# A nanobody against a Bacteroidota amidase

The starting design is a 126-residue nanobody that sits against a helical stretch and neighboring loops of its target, an N-acetylmuramoyl-L-alanine amidase from Bacteroidota. Every structure and binding effect described here is predicted by computation, not measured.

Target sequence: MNITSVASPNFTQGRRTYRPEAIVIHIMDGTLKGTDGWFISPLSQVSSHYGVGKNGEVHQYVEETDTAWHAGRIHDPTWPLIKKTTDGMFINPNYYTIGVEHEGNESSEWTDAMYATSAELIRGLCQRWSIPADRLHIIGHHEIYSLKNCPGLKVDMDKLIALVNGSTQVVNGQISKTEKFGKVTTLTRLNLRAGPGKVYKITNMVNAGIQLAYDGFTMQGETVNGNGKWYYTEEGNWFWSGGVK

Starting nanobody: EVQLVESGGGLVQAGDSLRLSCTASGRTSSSYFMAWFRQAPGKEREFVSVILQVLSFTDYADSVRGRFSISADSAKNTVYLQMNSLKPEDTAVYYCAVVSPGPGGHPSRRSSYGHWGQGTQVTVSS

This is the structural model for those sequences.
Amino acid sequence: MNITSVASPNFTQGRRTYRPEAIVIHIMDGTLKGTDGWFISPLSQVSSHYGVGKNGEVHQYVEETDTAWHAGRIHDPTWPLIKKTTDGMFINPNYYTIGVEHEGNESSEWTDAMYATSAELIRGLCQRWSIPADRLHIIGHHEIYSLKNCPGLKVDMDKLIALVNGSTQVVNGQISKTEKFGKVTTLTRLNLRAGPGKVYKITNMVNAGIQLAYDGFTMQGETVNGNGKWYYTEEGNWFWSGGVK
Amino acid sequence: EVQLVESGGGLVQAGDSLRLSCTASGRTSSSYFMAWFRQAPGKEREFVSVILQVLSFTDYADSVRGRFSISADSAKNTVYLQMNSLKPEDTAVYYCAVVSPGPGGHPSRRSSYGHWGQGTQVTVSS
């Protein structure tokens, strides 16, 4: 991934005692170039860590170890993981989140390039900081600040998270498969799915202690607890290898 | 107190060029975004172009990119908009604006600007 540095002066050095624990999705409400200009001006007093353009460009404005100024205002937050002090005062989310801006406005559809590039960027962030790649830790700005529709209703957050978890091989829908016949036994009640990830619909459910035959596996499935291996059957069912023995 | 005075508008034919000027008086700085917006009858003000002199930054709306050019003369406190290959769709009142410093803005967004000129009419006949 090629990342262009566009250093912003609008940041706080360090993160006090915090580290990145979640990713906040923003819409620029403008162009990527305009956002570069806004963030390099000290008069704007705002920034994010990254910006993603319509053609899959990635600009970095603030180091991940520093606090960008992207989500400091809080209003009627719906994000369950927002931090509070013991006295019930909200802790500024900027300290423990990474901000990612996306080119367009709240009524614009995201391009395929934006989805693919943003998902690749977010996957790297999740891996570097051990951030779970789910909807609890990859959120929209409005979940912190409800007076804005940021990133807007045109973003498909489920699609984005599926791409973060699904594979580096999203083109043509192909993934690398290894044909190998065998049998495994379920450790717990286990979902069978239409694909190698939790984003895919459940096609069946199997109780604990049941023997399942498989026709192969992929190592490029959704990573769960560090394990991206998913078995498949010729019927088109998939199940996570960590749920079997 | 900042006052902005636009000039250079007029009636022209499609394909012609015009140069608009915006002269600022009062406290402005090459560190402030200065922009051109335009408003056609019955429409909202829309972004045209922006300049930030101190960082040599310029940007344009897609509808004018390659046809319009923004520049500045800091000695005269003046920003120019060179409009080439004018089309009937460019017919509008053109406004000069200076950014209001603060969070939550963008150089192309109308709400980021707190000081506006009175405007100059540009009419492009077919």
């Amino acid at each position: 991934m090629n990342i262009t540095s566009v250093a912003s002066p609008n940041f706080t050095q360090g993160r006090r005692t915090y580290r990145p624990e979640a990713i906040v999705i923003h819409i620029m409400d403008g162009t990527l170039k305009g956002t570069d200009g806004w963030f390099i001006s000290p008069l704007s007093q705002v920034s994010s860590h990254y910006g993603v353009g319509k053609n899959g460009e990635v600009h970095q404005y603030v180091e991940e170890t520093d606090t960008a100024w992207h989500a400091g205002r809080i209003h009627d937050p719906t994000w369950p993981l927002i931090k509070k002090t013991t006295d019930g005062m909200f802790i500024n989310p900027n300290y423990y989140t990474i901000g990612v801006e996306h080119e367009g406005n709240e009524s614009s559809e995201w391009t395929d390039a934006m989805y693919a590039t943003s998902a690749e960027l977010i996957r790297g962030l999740c891996q570097r900081w051990s951030i779970p790649a789910d909807r609890l830790h990859i959120i929209g700005h409005h979940e912190i600040y409800s007076l804005k529709n940021c990133p807007g209703l045109k973003v498909d957050m489920d699609k984005l998270i599926a791409l973060v978890n699904g594979s580096t091989q999203v083109v043509n829908g192909q993934i690398s498969k290894t044909e190998k016949f065998g049998k495994v036994t379920t450790l717990t009640r286990l979902n069978l799915r239409a694909g190698p990830g939790k984003v895919y619909k459940i096609t069946n459910m199997v109780n604990a202690g049941i023997q399942l035959a498989y026709d192969g596996f992929t190592m490029q499935g959704e990573t769960v607890n560090g394990n991206g291996k998913w078995y498949y059957t010729e019927e088109g069912n998939w199940f996570w290898s960590g749920g079997v023995k | 107190e900042v006052q902005l005075v636009e000039s250079g508008g007029g009636l022209v034919q499609a394909g012609d060029s015009l140069r608009l000027s915006c002269t600022a008086s009062g406290r402005t700085s090459s560190s402030y975004f200065m922009a051109w917006f335009r408003q056609a009858p019955g429409k909202e003000r829309e972004f045209v172009s922006v300049i930030l002199q101190v960082l040599s930054f310029t940007d344009y709306a897609d509808s004018v990119r390659g046809r319009f050019s923004i520049s500045a003369d800091s000695a005269k406190n003046t920003v120019y908009l060179q409009m080439n290959s004018l089309k009937p769709e460019d017919t509008a009142v053109y406004y000069c604006a200076v950014v209001s410093p603060g969070p939550g803005g963008h150089p192309s967004r109308r709400s980021s600007y707190g000081h506006w000129g009175q405007g100059t009419q540009v009419t492009v006949s077919s």

Numbering runs sequentially along each chain rather than following an antibody scheme. The nanobody's CDR1 rests on the target's Gly37, Trp38, Ser41 and Leu43, while CDR2 meets Thr31, Lys33, Gly37 and Ile40. CDR3 spans the site from Met28 to Leu43. Each candidate is made from, and compared with, the best design so far, called the reference.

## CDR2 and CDR3 along the helix

What does p.Asp59Tyr do in CDR2?

Predicted binding is greatly reduced. The nanobody's Asp59 hydrogen-bonds to the target's Thr31 and lies against Lys33, whereas the tyrosine candidate has no reliably modelled position on the target. A small, negatively charged side chain probably suits this spot beside a hydroxyl and a lysine better than a bulky, neutral ring does.

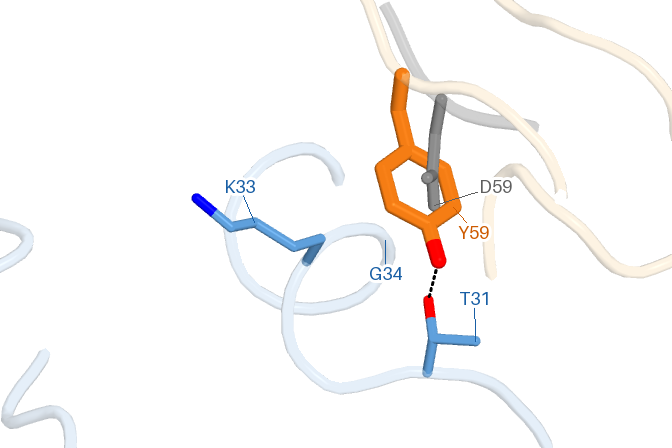
The p.Asp59Tyr swap near Thr31, Lys33 and Gly34, with the old side chain in gray, the new one in orange and target residues in blue. Here and below, any dashes link polar atoms that lie close in one sampled model; the text counts only contacts that most of the models share.

How does CDR3 take p.Gly105Pro?

The swap is predicted to destabilize the complex severely. The nanobody's Gly105 makes a backbone hydrogen bond to the target's Trp38, and with proline no trustworthy binding geometry emerges. Proline restricts the backbone and lacks an amide hydrogen, so it may prevent the loop from adopting the shape that fits here.

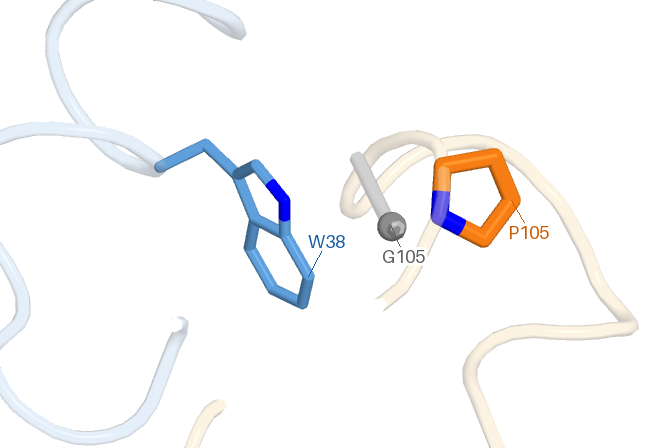
The p.Gly105Pro swap beside the target's Trp38.

What happens next door with p.His106Ser?

This candidate is predicted to bind far more weakly. The nanobody's His106 nestles against the target's Gly30, Gly34 and Thr35, hydrogen-bonding to the Thr35 side chain and to the backbone of Thr31 and Thr35. The serine version cannot be placed with confidence. Serine is polar too, but is probably too short to fill the space and reach those partners.

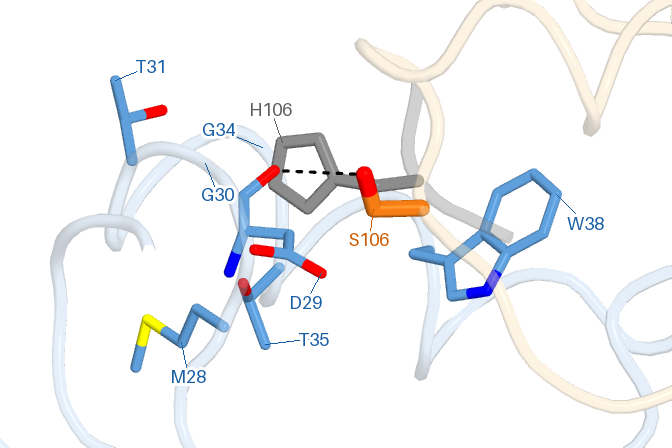
The p.His106Ser swap with the target's Met28 to Thr31, Gly34, Thr35 and Trp38.

What comes of p.Val54Ala in CDR2?

Predicted binding is improved, and this candidate becomes the reference. Neither valine nor alanine at the nanobody's position 54 touches the target consistently, so contacts do not explain the gain. Removing a branched side chain might let CDR2 settle more comfortably.

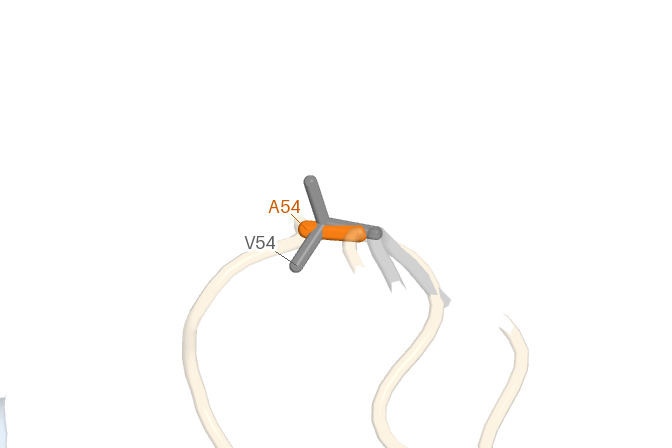
The p.Val54Ala swap, with no target residue close enough to be drawn.

How does p.Pro107Trp fare in CDR3?

It is predicted to destabilize the complex. The nanobody's Pro107 packs against the target's Gly34 and Trp38. Tryptophan also reaches Gly30 and Thr35, but the nanobody shifts. Its Leu52, Leu55 and Ser56 find new contacts with the target's Gly37, Asp36 and Lys33, respectively, while Phe33 leaves the target's Ser41, Leu55 leaves Ile40 and Phe57 leaves Gly37. The large ring seems to win local contact at the expense of the overall fit.

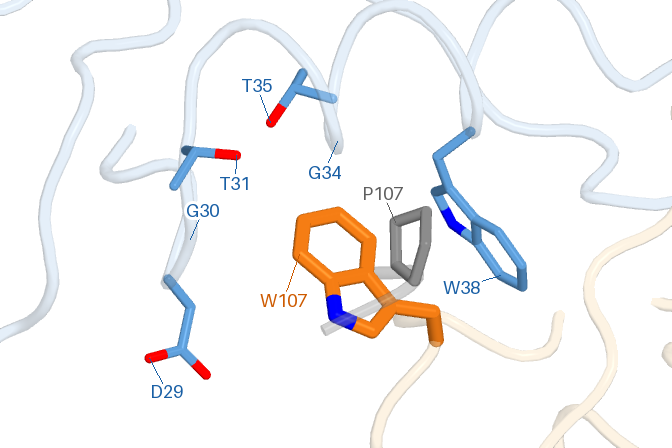
The p.Pro107Trp swap with the target's Asp29 to Thr31, Gly34, Thr35 and Trp38.

## The proline- and glycine-rich stretch of CDR3

What is the effect of p.Pro103Val?

The candidate is predicted to bind more weakly. The nanobody's Pro103 only grazes the target's Ser44, Gln45 and Val46, and valine makes no lasting contact. Elsewhere, the nanobody's His106 gains packing on the target's Thr31, but Val99 and Gly105 lose hold of the target's Trp38. Proline may matter here chiefly for shaping the loop.

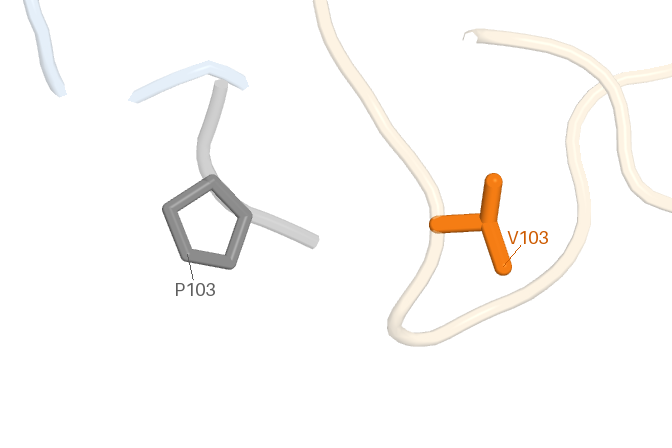
The p.Pro103Val swap, with the old binder laid onto the new pose and no target residue near enough to draw.

And p.His106Asn?

Predicted binding is sharply reduced. Asparagine keeps a hydrogen bond to the target's Thr35 and packs on Asp29, Gly30 and Gly34. However, it lacks histidine's bonds to the backbone of Thr31 and Thr35, as well as its packing on Thr35. As with serine, polarity alone appears insufficient without the ring's shape and reach.

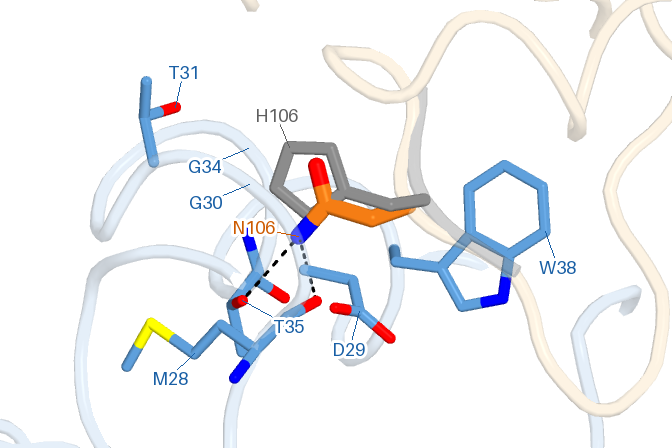
The p.His106Asn swap among the target's Met28 to Thr31, Gly34, Thr35 and Trp38.

Where does p.Pro103Tyr lead?

The swap is predicted to destabilize the complex. Tyrosine gives up proline's light touch on the target's Ser44 to Val46 and finds no steady partner. The nanobody's Asp59 gains a hydrogen bond to the target's Gly34 backbone and His106 packs on Thr31, while Val99 again parts from Trp38. Two quite different replacements both falling short suggests that proline's rigidity is what counts.

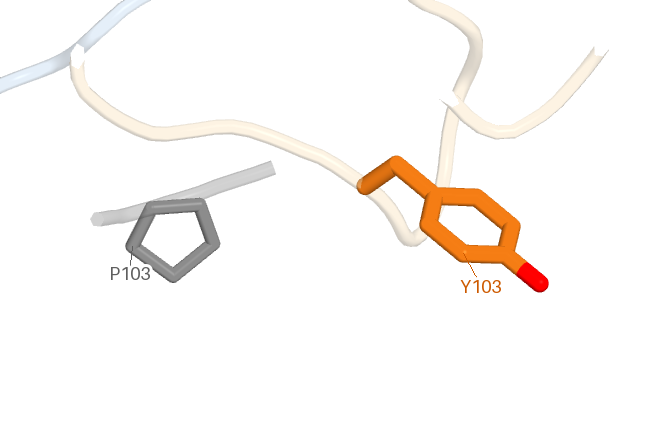
The p.Pro103Tyr swap, shown with the old binder laid onto the new pose and no target residue in drawing range.

What about p.Pro101Lys?

Predicted binding is reduced, so p.Val54Ala remains the only swap carried forward. Neither proline nor lysine at the nanobody's position 101 holds a consistent contact with the target, leaving the loss unexplained by contacts. A flexible residue in place of proline may loosen the loop.

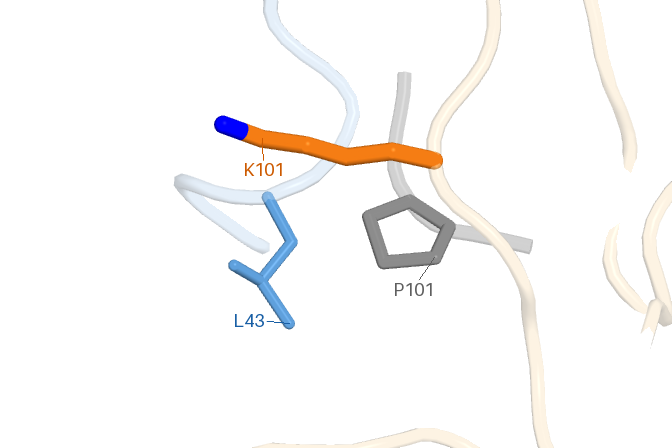
The p.Pro101Lys swap near the target's Leu43.

## CDR1 and CDR3 near the target's Leu43 and Trp38

What does p.Tyr32Asp do in CDR1?

This candidate is predicted to bind more tightly and takes over as the reference. The nanobody's Tyr32 packs on the target's Leu43, whereas aspartate has no regular contact. Meanwhile, the nanobody's Pro101 comes to rest on the target's Trp38 and Ser41, its Asp62 forms a salt bridge with the target's Lys54, and its Phe33 leaves Ser41. The benefit is probably indirect, perhaps because losing the ring lets CDR3 sit closer.

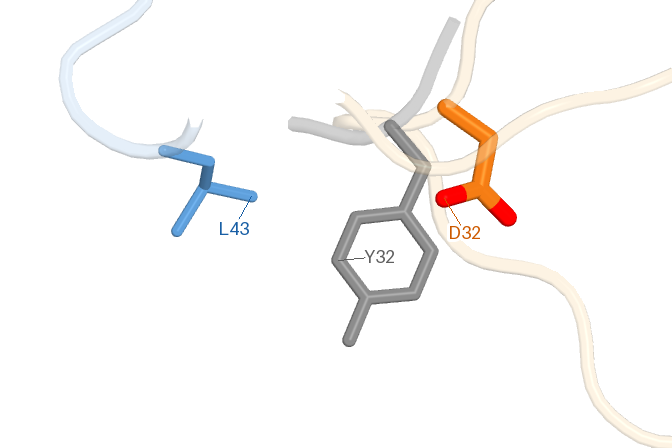
The p.Tyr32Asp swap near the target's Leu43.

How does the complex respond to p.Gly105Tyr?

The swap is predicted to stabilize it, and the reference becomes p.Tyr32Asp+p.Val54Ala+p.Gly105Tyr. Tyrosine merely brushes the target's Trp38, without glycine's backbone hydrogen bond. The nanobody's His106 now packs on Trp38 and its Ser108 on the target's Thr31. In exchange, the nanobody's Phe33 and Val99 leave Trp38, and Thr58 loses its backbone bond to the target's Lys33. The gain may come from reseating CDR3. Glycine's bond is evidently dispensable, so proline's earlier trouble more likely reflects backbone restriction.

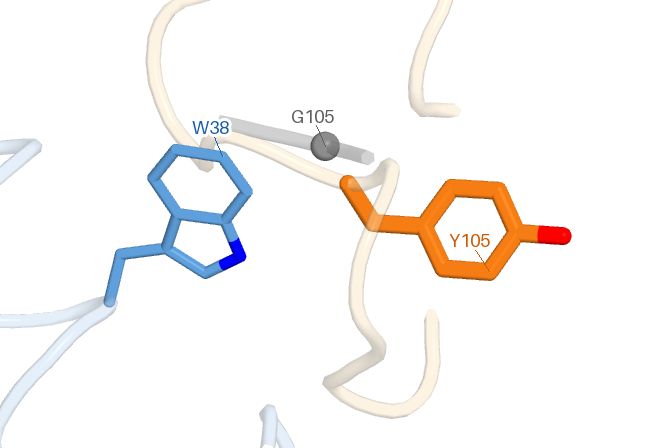
The p.Gly105Tyr swap beside the target's Trp38.

## The flanks and center of the site

What follows from p.Arg109Lys in CDR3?

Predicted binding drops steeply. The nanobody's Arg109 packs on the target's Asp29, forms a salt bridge with it and hydrogen-bonds to the backbone of Met28 and Asp29. Lysine keeps the packing and the salt bridge but loses the backbone bonds. Charge alone therefore seems inadequate, since arginine's broad guanidinium group can serve several acceptors at once.

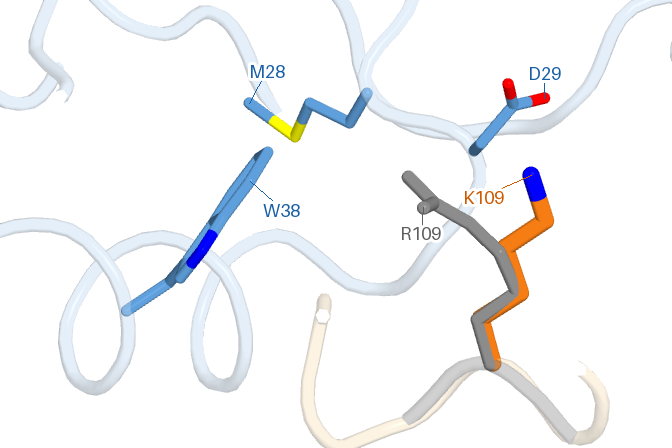
The p.Arg109Lys swap with the target's Met28, Asp29 and Trp38.

On the other flank, what does p.Leu55Ala do in CDR2?

The candidate is predicted to bind much more weakly. The nanobody's Leu55 lies against the target's Ile40 and Ser41, and with alanine the model finds no dependable docking arrangement. A methyl group is probably too small to maintain the hydrophobic contact with Ile40.

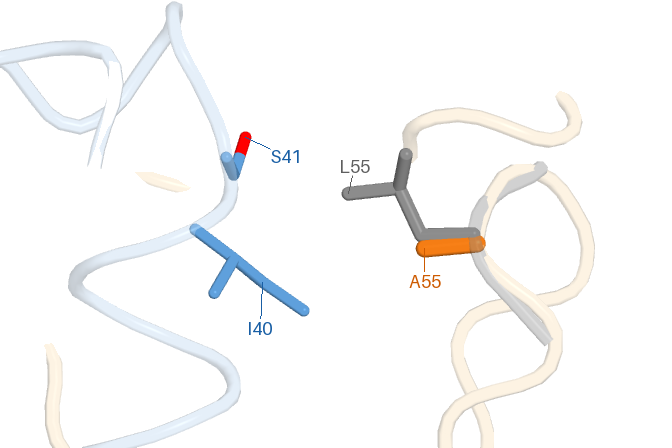
The p.Leu55Ala swap near the target's Ile40 and Ser41, with the variant laid onto the earlier design's pose.

How does p.Pro101Asn play out in CDR3?

It is predicted to destabilize the complex considerably. In this reference, the nanobody's Pro101 packs on the target's Ser41 and Leu43. Asparagine keeps the Leu43 contact and hydrogen-bonds to Ser41 instead, while the nanobody's Phe33 returns to the target's Trp38. These gains do not compensate. Together with the lysine result, this suggests that the loop depends on proline's stiffness.

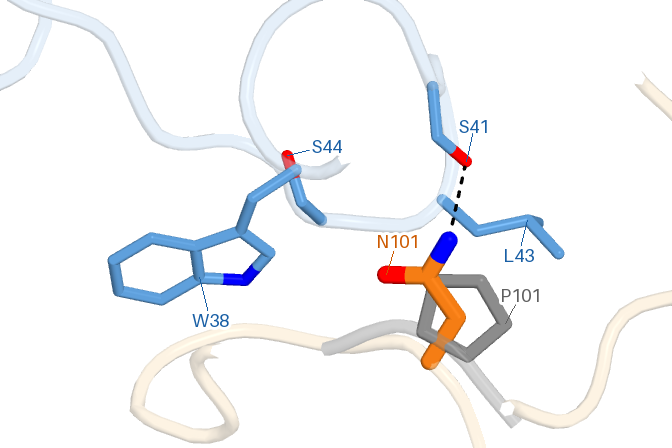
The p.Pro101Asn swap with the target's Trp38, Ser41, Leu43 and Ser44.

What does the adjacent p.Gly102Gln bring?

Predicted binding is heavily reduced. Glutamine retains glycine's backbone hydrogen bond to the target's Trp38, and the nanobody's Pro103 even gains packing on the target's Ser44, so contacts do not account for the loss. Between two prolines, the chain may need backbone angles that only glycine adopts easily.

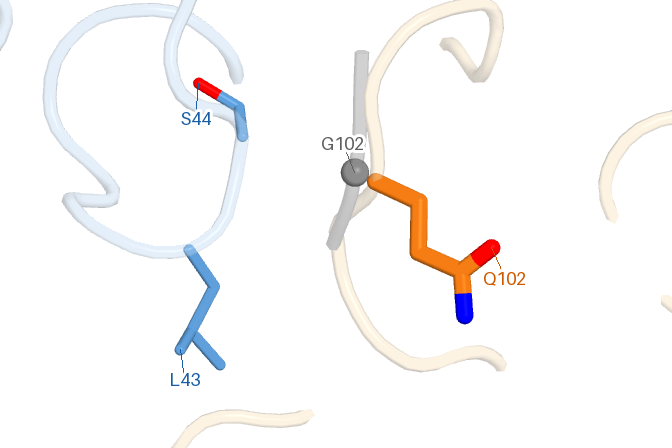
The p.Gly102Gln swap near the target's Leu43 and Ser44.

What happens with p.His106Phe?

The swap is predicted to destabilize the complex greatly. The nanobody's His106 here packs on the target's Gly30, Thr31, Gly34, Thr35 and Trp38 and keeps its hydrogen bonds to Thr31 and Thr35. Phenylalanine yields no credible placement. It offers a ring without polar atoms, where serine and asparagine offer polar atoms without a ring, and the site appears to need both.

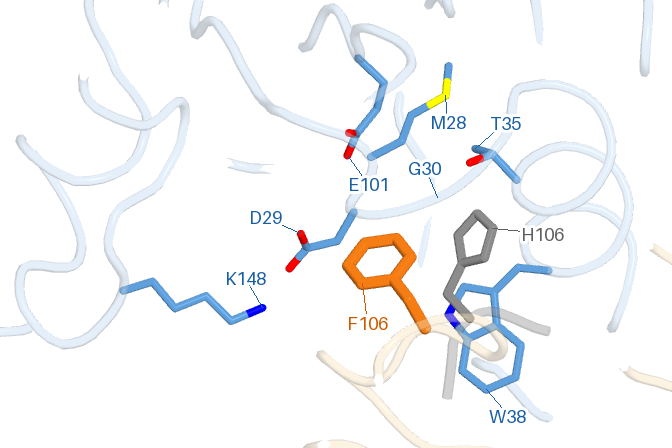
The p.His106Phe swap with target residues including Met28 to Gly30, Thr35 and Trp38.

## The interface as a whole

The best design is p.Tyr32Asp+p.Val54Ala+p.Gly105Tyr. It is predicted to bind far more tightly than the starting nanobody, with a confidently modelled interface.

Final nanobody: EVQLVESGGGLVQAGDSLRLSCTASGRTSSSDFMAWFRQAPGKEREFVSVILQALSFTDYADSVRGRFSISADSAKNTVYLQMNSLKPEDTAVYYCAVVSPGPGYHPSRRSSYGHWGQGTQVTVSS

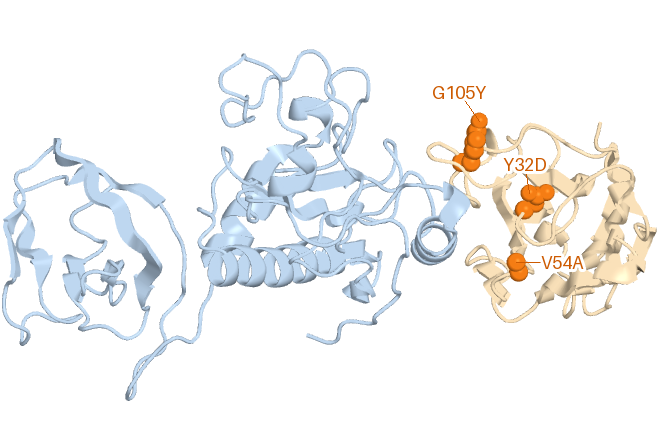
The whole final complex, with the target in pale blue, the binder in pale orange and the side chains that differ from the start as orange spheres.

The predictions favor a binder with histidine at 106, combining ring packing with hydrogen bonds to the target's Thr31 and Thr35, and arginine at 109, engaging both the charge of the target's Asp29 and the nearby backbone. In CDR2, they favor a small acidic residue at 59 beside the target's Thr31 and Lys33, and a leucine-sized hydrophobic residue at 55 against Ile40. The binder's Phe33 and Phe57, both untested, cover the target's Gly37.

The predictions also favor keeping the binder's Pro101, Gly102, Pro103 and Pro107, probably for loop shape and compact fit. Room for improvement lies at binder positions 32, 54 and 105, where aspartate, alanine and tyrosine help with little or no direct contact. The swaps to avoid are those that add bulk at 59 or 107, shorten 55, put proline at 105, or preserve only part of the chemistry of His106 or Arg109.